The target is a DUF393 domain-containing protein from Alphaproteobacteria.

Target sequence: MKKVFYDGNCPICKREIEVYKKLNQNKSIRWYNIYNNNKALKIINKSREECLKAFHVIDKNIIYKETDAFFILWKDIKYFRILYYLFNFKIIKFFLNFIYKIYANYRYNKLYKNK

Starting nanobody, numbered sequentially along the chain: QVQLQESGGGLVAAGGSLRLSCAASGNTSNIDTMGWYRQAPGKERELVASITRGGSINYADSVKGRFTISRDNAKNTVYLAMASLKPEDTAVYYCAAITAPGRYYGTGYRIEYIYWGQGTQVTVSS

All structures and binding effects described here come from computation, and none has been measured.

The first round makes N58Y/Y109H. The binder's Asn58, in CDR2, hydrogen-bonds to target Lys42 and Asn45. Its Tyr109, in CDR3, rests against target Tyr64, Asp68 and Ile72 and hydrogen-bonds to Asn88. Predicted binding is much weaker, with no reliable pose. Tyrosine may be too bulky for the polar site at 58, or histidine too short to replace Tyr109. The parent, meaning the best design so far, is kept.

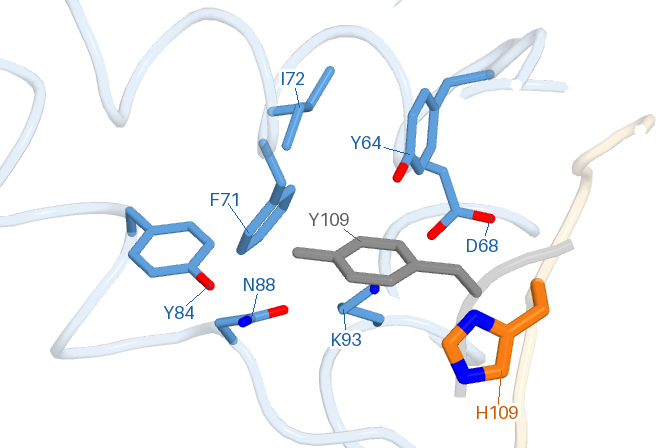
Y109H near target Tyr64, Asp68, Ile72 and Asn88, with the old side chain gray, the new one orange and the target's residues blue. These views use one predicted model apiece and draw its polar contacts as dashes; the description keeps to bonds found in a majority of the models.

Round 2 combines N30G/E112R. Asn30 in CDR1 has no lasting target contact. Glu112 in CDR3 forms a salt bridge with target Lys46 and lies against Ile63, pairing with it backbone to backbone. The pair is predicted to be very damaging. The nanobody docks differently, and neither new residue holds a contact. Placing a positive charge opposite Lys46 is the likely cause.

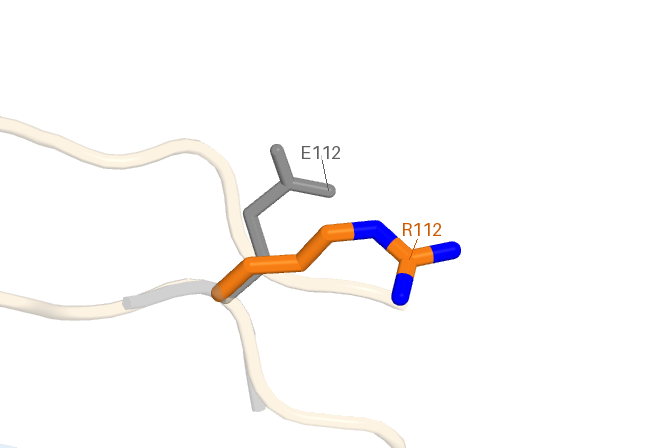
E112R, with the old binder overlaid on the new pose and no target residue near enough to draw.

In round 3, E112D/I114L alters the salt-bridging glutamate along with CDR3's Ile114, which nestles against target Asn61 and Ile63 and shares a backbone hydrogen bond with Asn61. Predicted binding falls sharply, and no pose is dependable. Even conservative substitutions change geometry: aspartate has less reach than glutamate, and leucine branches farther from the backbone than isoleucine. Either could spoil the fit.

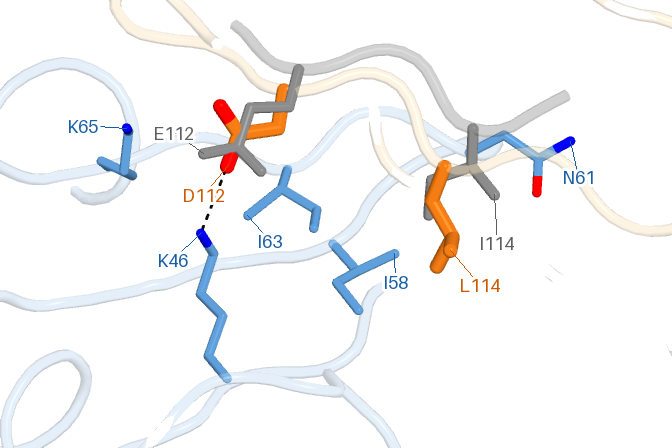
E112D/I114L beside target Lys46, Asn61 and Ile63.

Round 4 tests I111V/I114Y. Ile111 in CDR3 leans on target Ile62 and Tyr64, while Ile114 covers Asn61 and Ile63. The result is far weaker predicted binding and an uncertain placement. Valine removes some nonpolar surface, and a tyrosine ring may crowd the backbone pairing at Asn61.

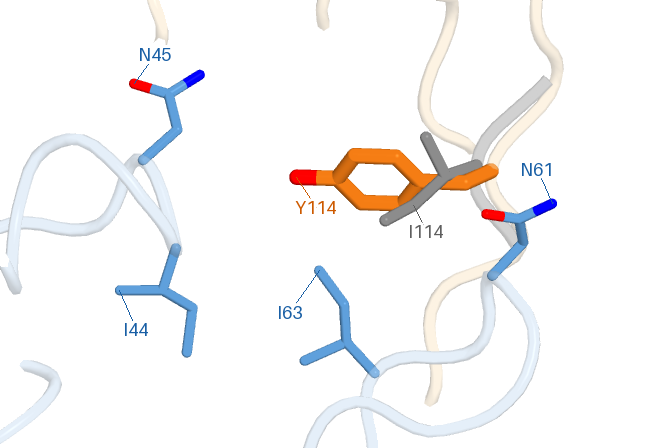
I114Y overlaid on the parent's pose, near target Asn45, Asn61 and Ile63.

N58V/I114V, in round 5, replaces the binder's hydrogen-bonding partner for Lys42 and Asn45 and trims the side chain lying on Asn61 and Ile63. This is predicted to be severely damaging, and the complex cannot be modelled with confidence. Valine's side chain cannot hydrogen-bond at 58 and offers less surface at 114, so separate parts of the interface may suffer together.

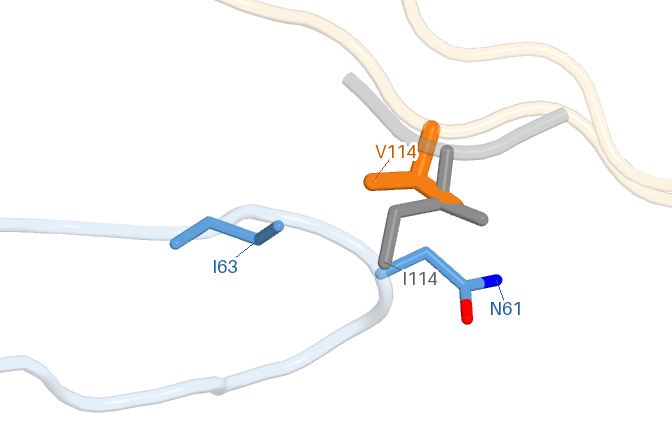
I114V overlaid on the parent's pose, beside target Asn61 and Ile63.

Round 6 makes Y109Q/I111V, changing the binder's ring at Tyr64, Asp68, Ile72 and Asn88 and its isoleucine at Ile62 and Tyr64. Predicted binding is weaker. Gln109 only grazes Asp68, Val111 keeps Ile62 but loses Tyr64, and the binder's Arg110 gives up its backbone hydrogen bond to Asp68. A flexible amide is probably a poor replacement for a broad aromatic face. Because a pose survives here with Val111, suspicion for round 4 leans toward I114Y.

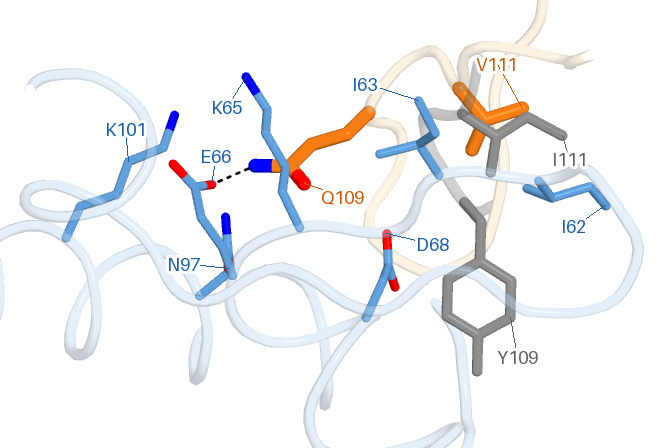
Y109Q/I111V near target Ile62, Ile63 and Asp68, with the old binder overlaid on the new pose.

Round 7 pairs E112Q/Y113T. Glu112 supplies the charge opposite target Lys46, and its CDR3 neighbor Tyr113 rests on target Ile62. The substitutions are predicted to be highly damaging, leaving no credible pose. Glutamine is about the size of glutamate but neutral, so the lost salt bridge is a plausible cause, although the ring at 113 disappears too.

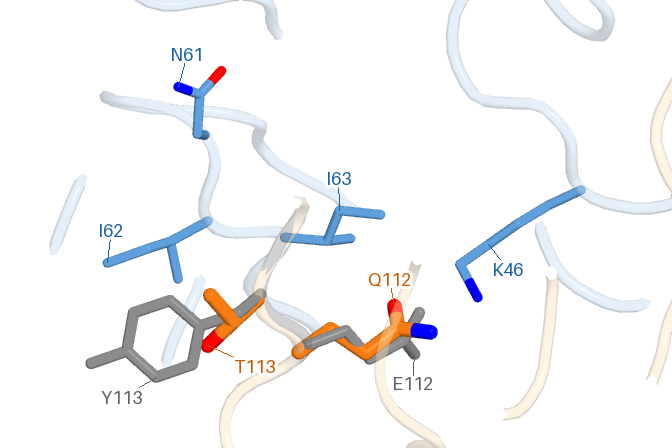
E112Q/Y113T overlaid on the parent's pose, near target Lys46, Ile62 and Ile63.

In round 8, S50R/I111T replaces Ser50 in CDR2, which hydrogen-bonds to target Asn45, and Ile111, which touches Ile62 and Tyr64. Predicted binding drops steeply, without a trustworthy pose. Arginine may not fit where a small serine sits, and threonine brings a hydroxyl to a largely nonpolar contact.

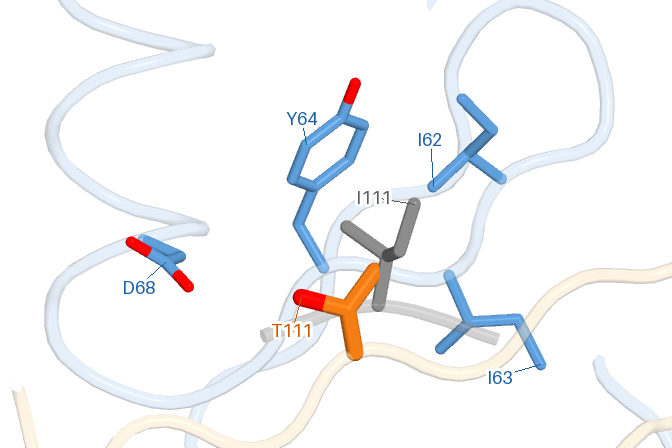
I111T among target Ile62, Ile63, Tyr64 and Asp68.

Round 9 introduces Y59H/I114E. Tyr59 in CDR2 uses its backbone to hydrogen-bond to target Lys42, whereas Ile114 uses both backbone and side chain at Asn61 and Ile63. Again predicted binding is much weaker and the docking unresolved. Histidine could retain a backbone bond, so the likelier problem is a charged glutamate against nonpolar Ile63. The starting nanobody remains the parent.

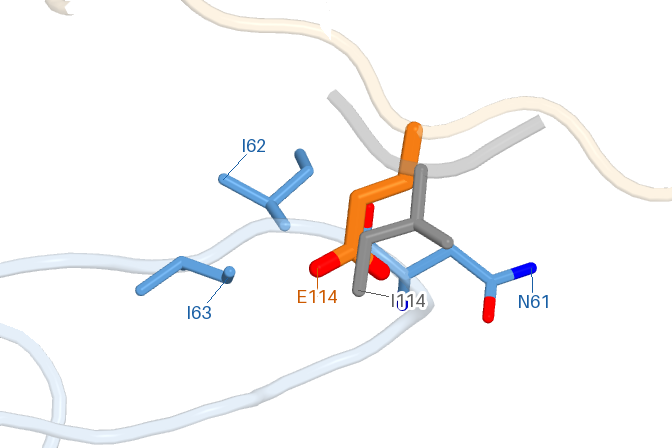
I114E overlaid on the parent's pose, beside target Asn61, Ile62 and Ile63.

Round 10 tries G54R/Y113T. Gly54 in CDR2 makes no persistent target contact, and Tyr113 lies on Ile62. The combination is predicted to be advantageous and becomes the parent. Arg54 also stays clear of the target, and Thr113 just brushes Asn61 and Ile62, so the contacts do not explain the gain. Since Y113T is tolerated here, E112Q looks the more probable culprit in round 7.

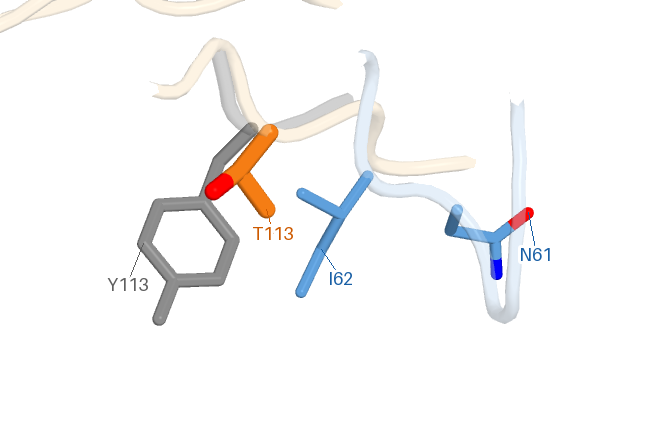
Y113T next to target Asn61 and Ile62.

In round 11, I111L/E112G reshapes the side chain on target Ile62 and Tyr64 and removes the one reaching Lys46 and Ile63. Far weaker binding is predicted, with no convincing pose. Glycine cannot form the salt bridge, and its flexibility may loosen the backbone pairing with Ile63.

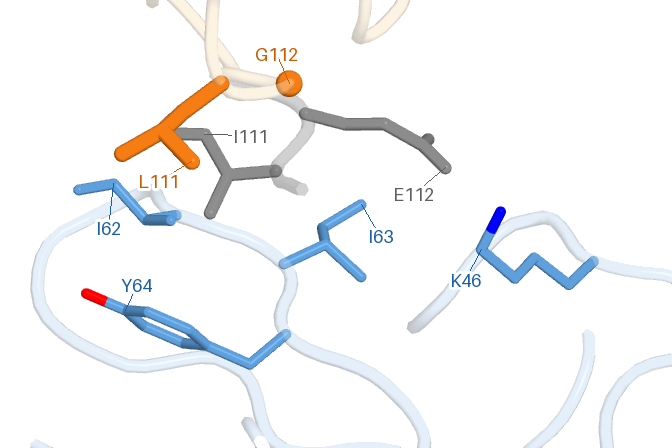
I111L/E112G overlaid on the parent's pose, near target Lys46, Ile62, Ile63 and Tyr64.

Round 12 makes R110K/I114L. Arg110 in CDR3 hydrogen-bonds through its backbone to target Asp68, and Ile114 sits against Asn61 and Ile63. The pair is predicted to be very damaging, and no placement is reliable. Lysine preserves both the charge and the backbone groups, which points toward Leu114, also present in round 3. Isoleucine's branching next to the backbone may suit the extended shape needed here, though neither round isolates it.

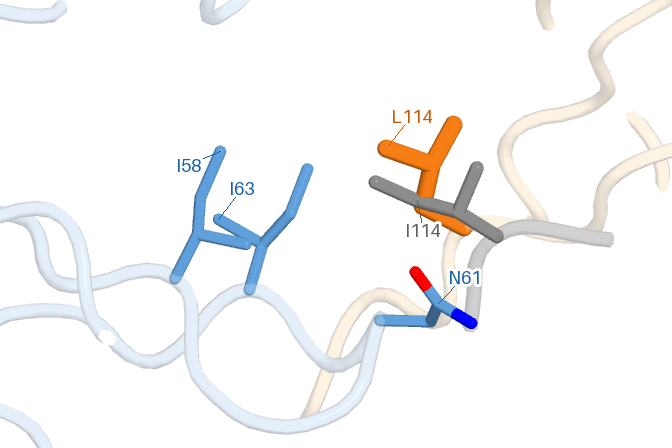
I114L near target Ile58, Asn61 and Ile63.

Y104I/I111G follows in round 13. Tyr104 in CDR3 has no regular contact with the target, while Ile111 touches Ile62 and Tyr64. Predicted binding is stronger, and both substitutions are carried forward. Gly111 only skims Ile62 and Ile63, but Ile104 now settles on Ile62, and the binder's Tyr109 gains packing against Asn88. Removing the side chain at 111 may make room for Ile104 to take over its nonpolar role, so the two may work as a unit.

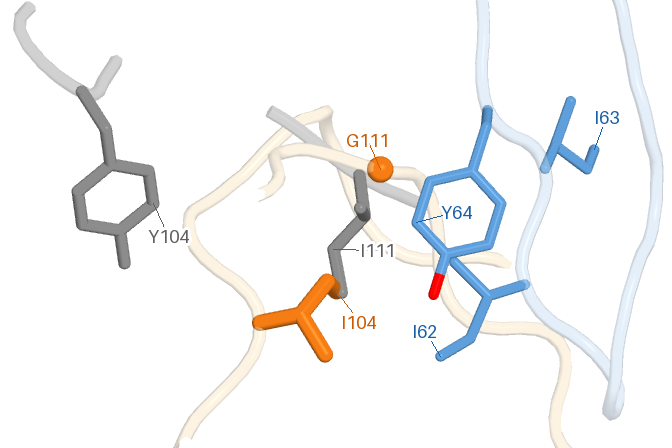
Y104I/I111G around target Ile62, Ile63 and Tyr64.

Round 14 tests Y59D/T107R. Tyr59 holds its backbone bond to target Lys42, and Thr107 in CDR3 has no stable contact in this parent. The substitutions are predicted to be advantageous, giving a new parent. Asp59 keeps the bond to Lys42. Arg107 lies along Asn88 and hydrogen-bonds to its backbone, while its own backbone bonds to Lys93, as Thr107's did in the starting design. Arginine's long, hydrogen-bonding side chain plausibly drives the gain, although Asp59 may benefit from the nearby positive charge.

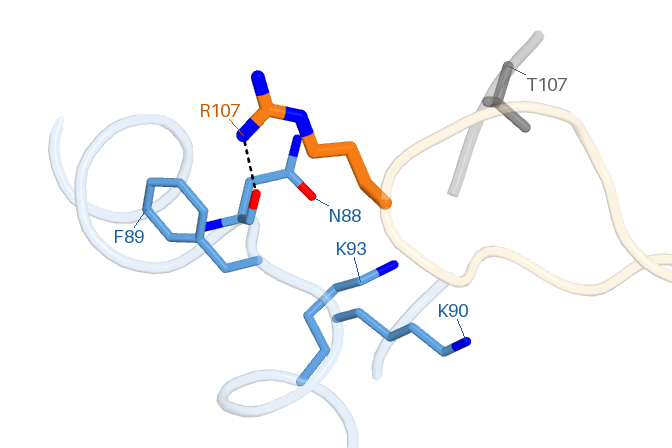
T107R near target Asn88, Phe89, Lys90 and Lys93, with the old binder overlaid on the new pose.

In round 15, G111I/I114V restores isoleucine where glycine lightly touches target Ile62 and Ile63, and shortens Ile114 at Asn61 and Ile63. Predicted binding is far weaker, with no secure pose. Ile111 may now compete with Ile104 for space, and Val114, as in round 5, may cover too little of the target. The parent stands.

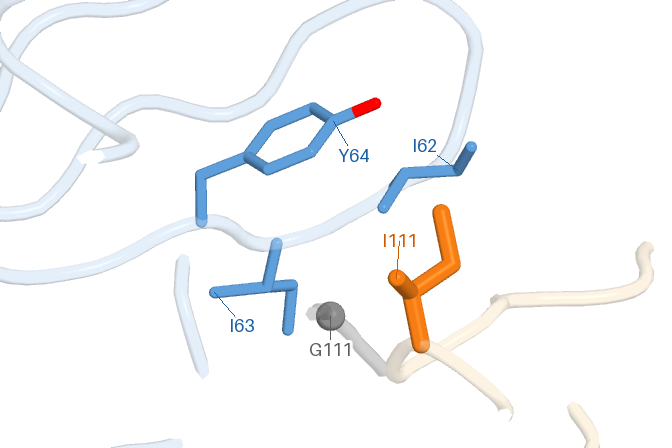
G111I overlaid on the parent's pose, beside target Ile62, Ile63 and Tyr64.

Round 16 makes D59N/T113D. Asp59 has the backbone bond to target Lys42, and Thr113 has only glancing contact with Asn61 and Ile62. The pair is predicted to be strongly damaging. Both new residues keep those contacts, yet the binder's Ile104 leaves Ile62, Arg107 loses its bond to the Asn88 backbone, and Tyr109 stops packing against Asn88. A negative charge near Ile62 may unsettle CDR3, but losing the charge at 59 could also matter.

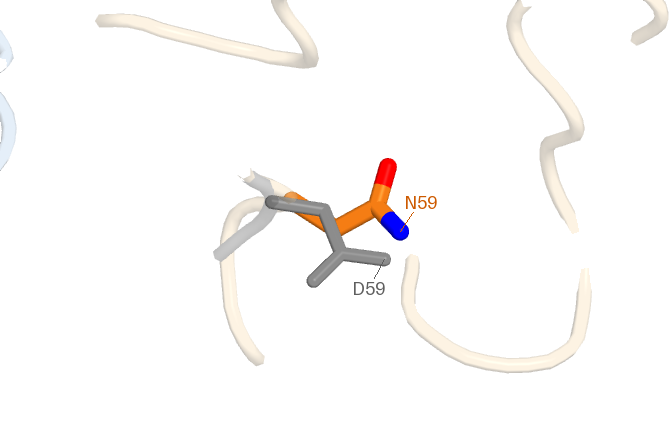
D59N, with no target residue near enough to draw.

The best design is the round 14 parent, carrying G54R/Y59D/Y104I/T107R/I111G/Y113T. Its interface is modelled with confidence, and its predicted binding is much stronger than that of the starting nanobody.

Final sequence: QVQLQESGGGLVAAGGSLRLSCAASGNTSNIDTMGWYRQAPGKERELVASITRRGSINDADSVKGRFTISRDNAKNTVYLAMASLKPEDTAVYYCAAITAPGRIYGRGYRGETIYWGQGTQVTVSS

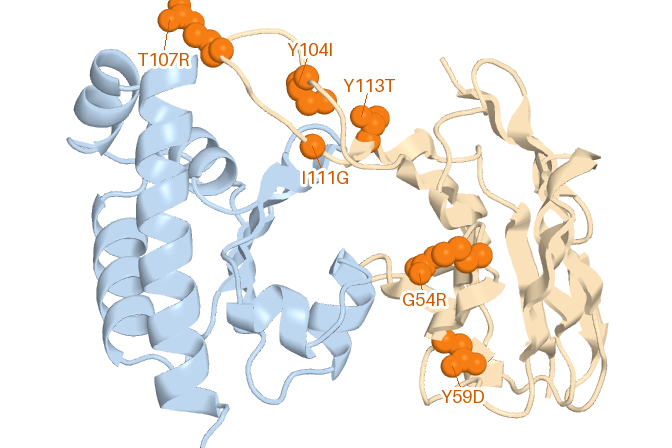
The final complex, with the target pale blue, the binder pale orange and the side chains that differ from the start shown as orange spheres.

The predictions favor a binder whose CDR3 pairs backbone to backbone with target Asn61 and Ile63, with glutamate at 112 to reach Lys46 and isoleucine at 114 for close packing. They also favor tyrosine at 109, spread across target Tyr64, Asp68, Phe71, Ile72, Asn88 and Lys93, and arginine at 107 to engage Asn88. Target Ile62 suits a nonpolar partner, best supplied here by Ile104 alongside Gly111.

In CDR2, the favored designs keep small polar side chains, Ser50 for target Asn45 and Asn58 for both Lys42 and Asn45, with Asp59 bonding through its backbone. The framework contacts, never varied, complete the interface: Glu44 with target Arg30 and Tyr32, Leu47 with Lys42 and Asn45, and Trp116 with Asn61.

The predictions argue against replacing Glu112 or Ile114, even with close relatives, and against losing the tyrosine at 109, putting bulky or nonpolar residues at 50 and 58, or placing aspartate at 113. Every substitution was tested with a partner, so these single-position preferences remain inferences.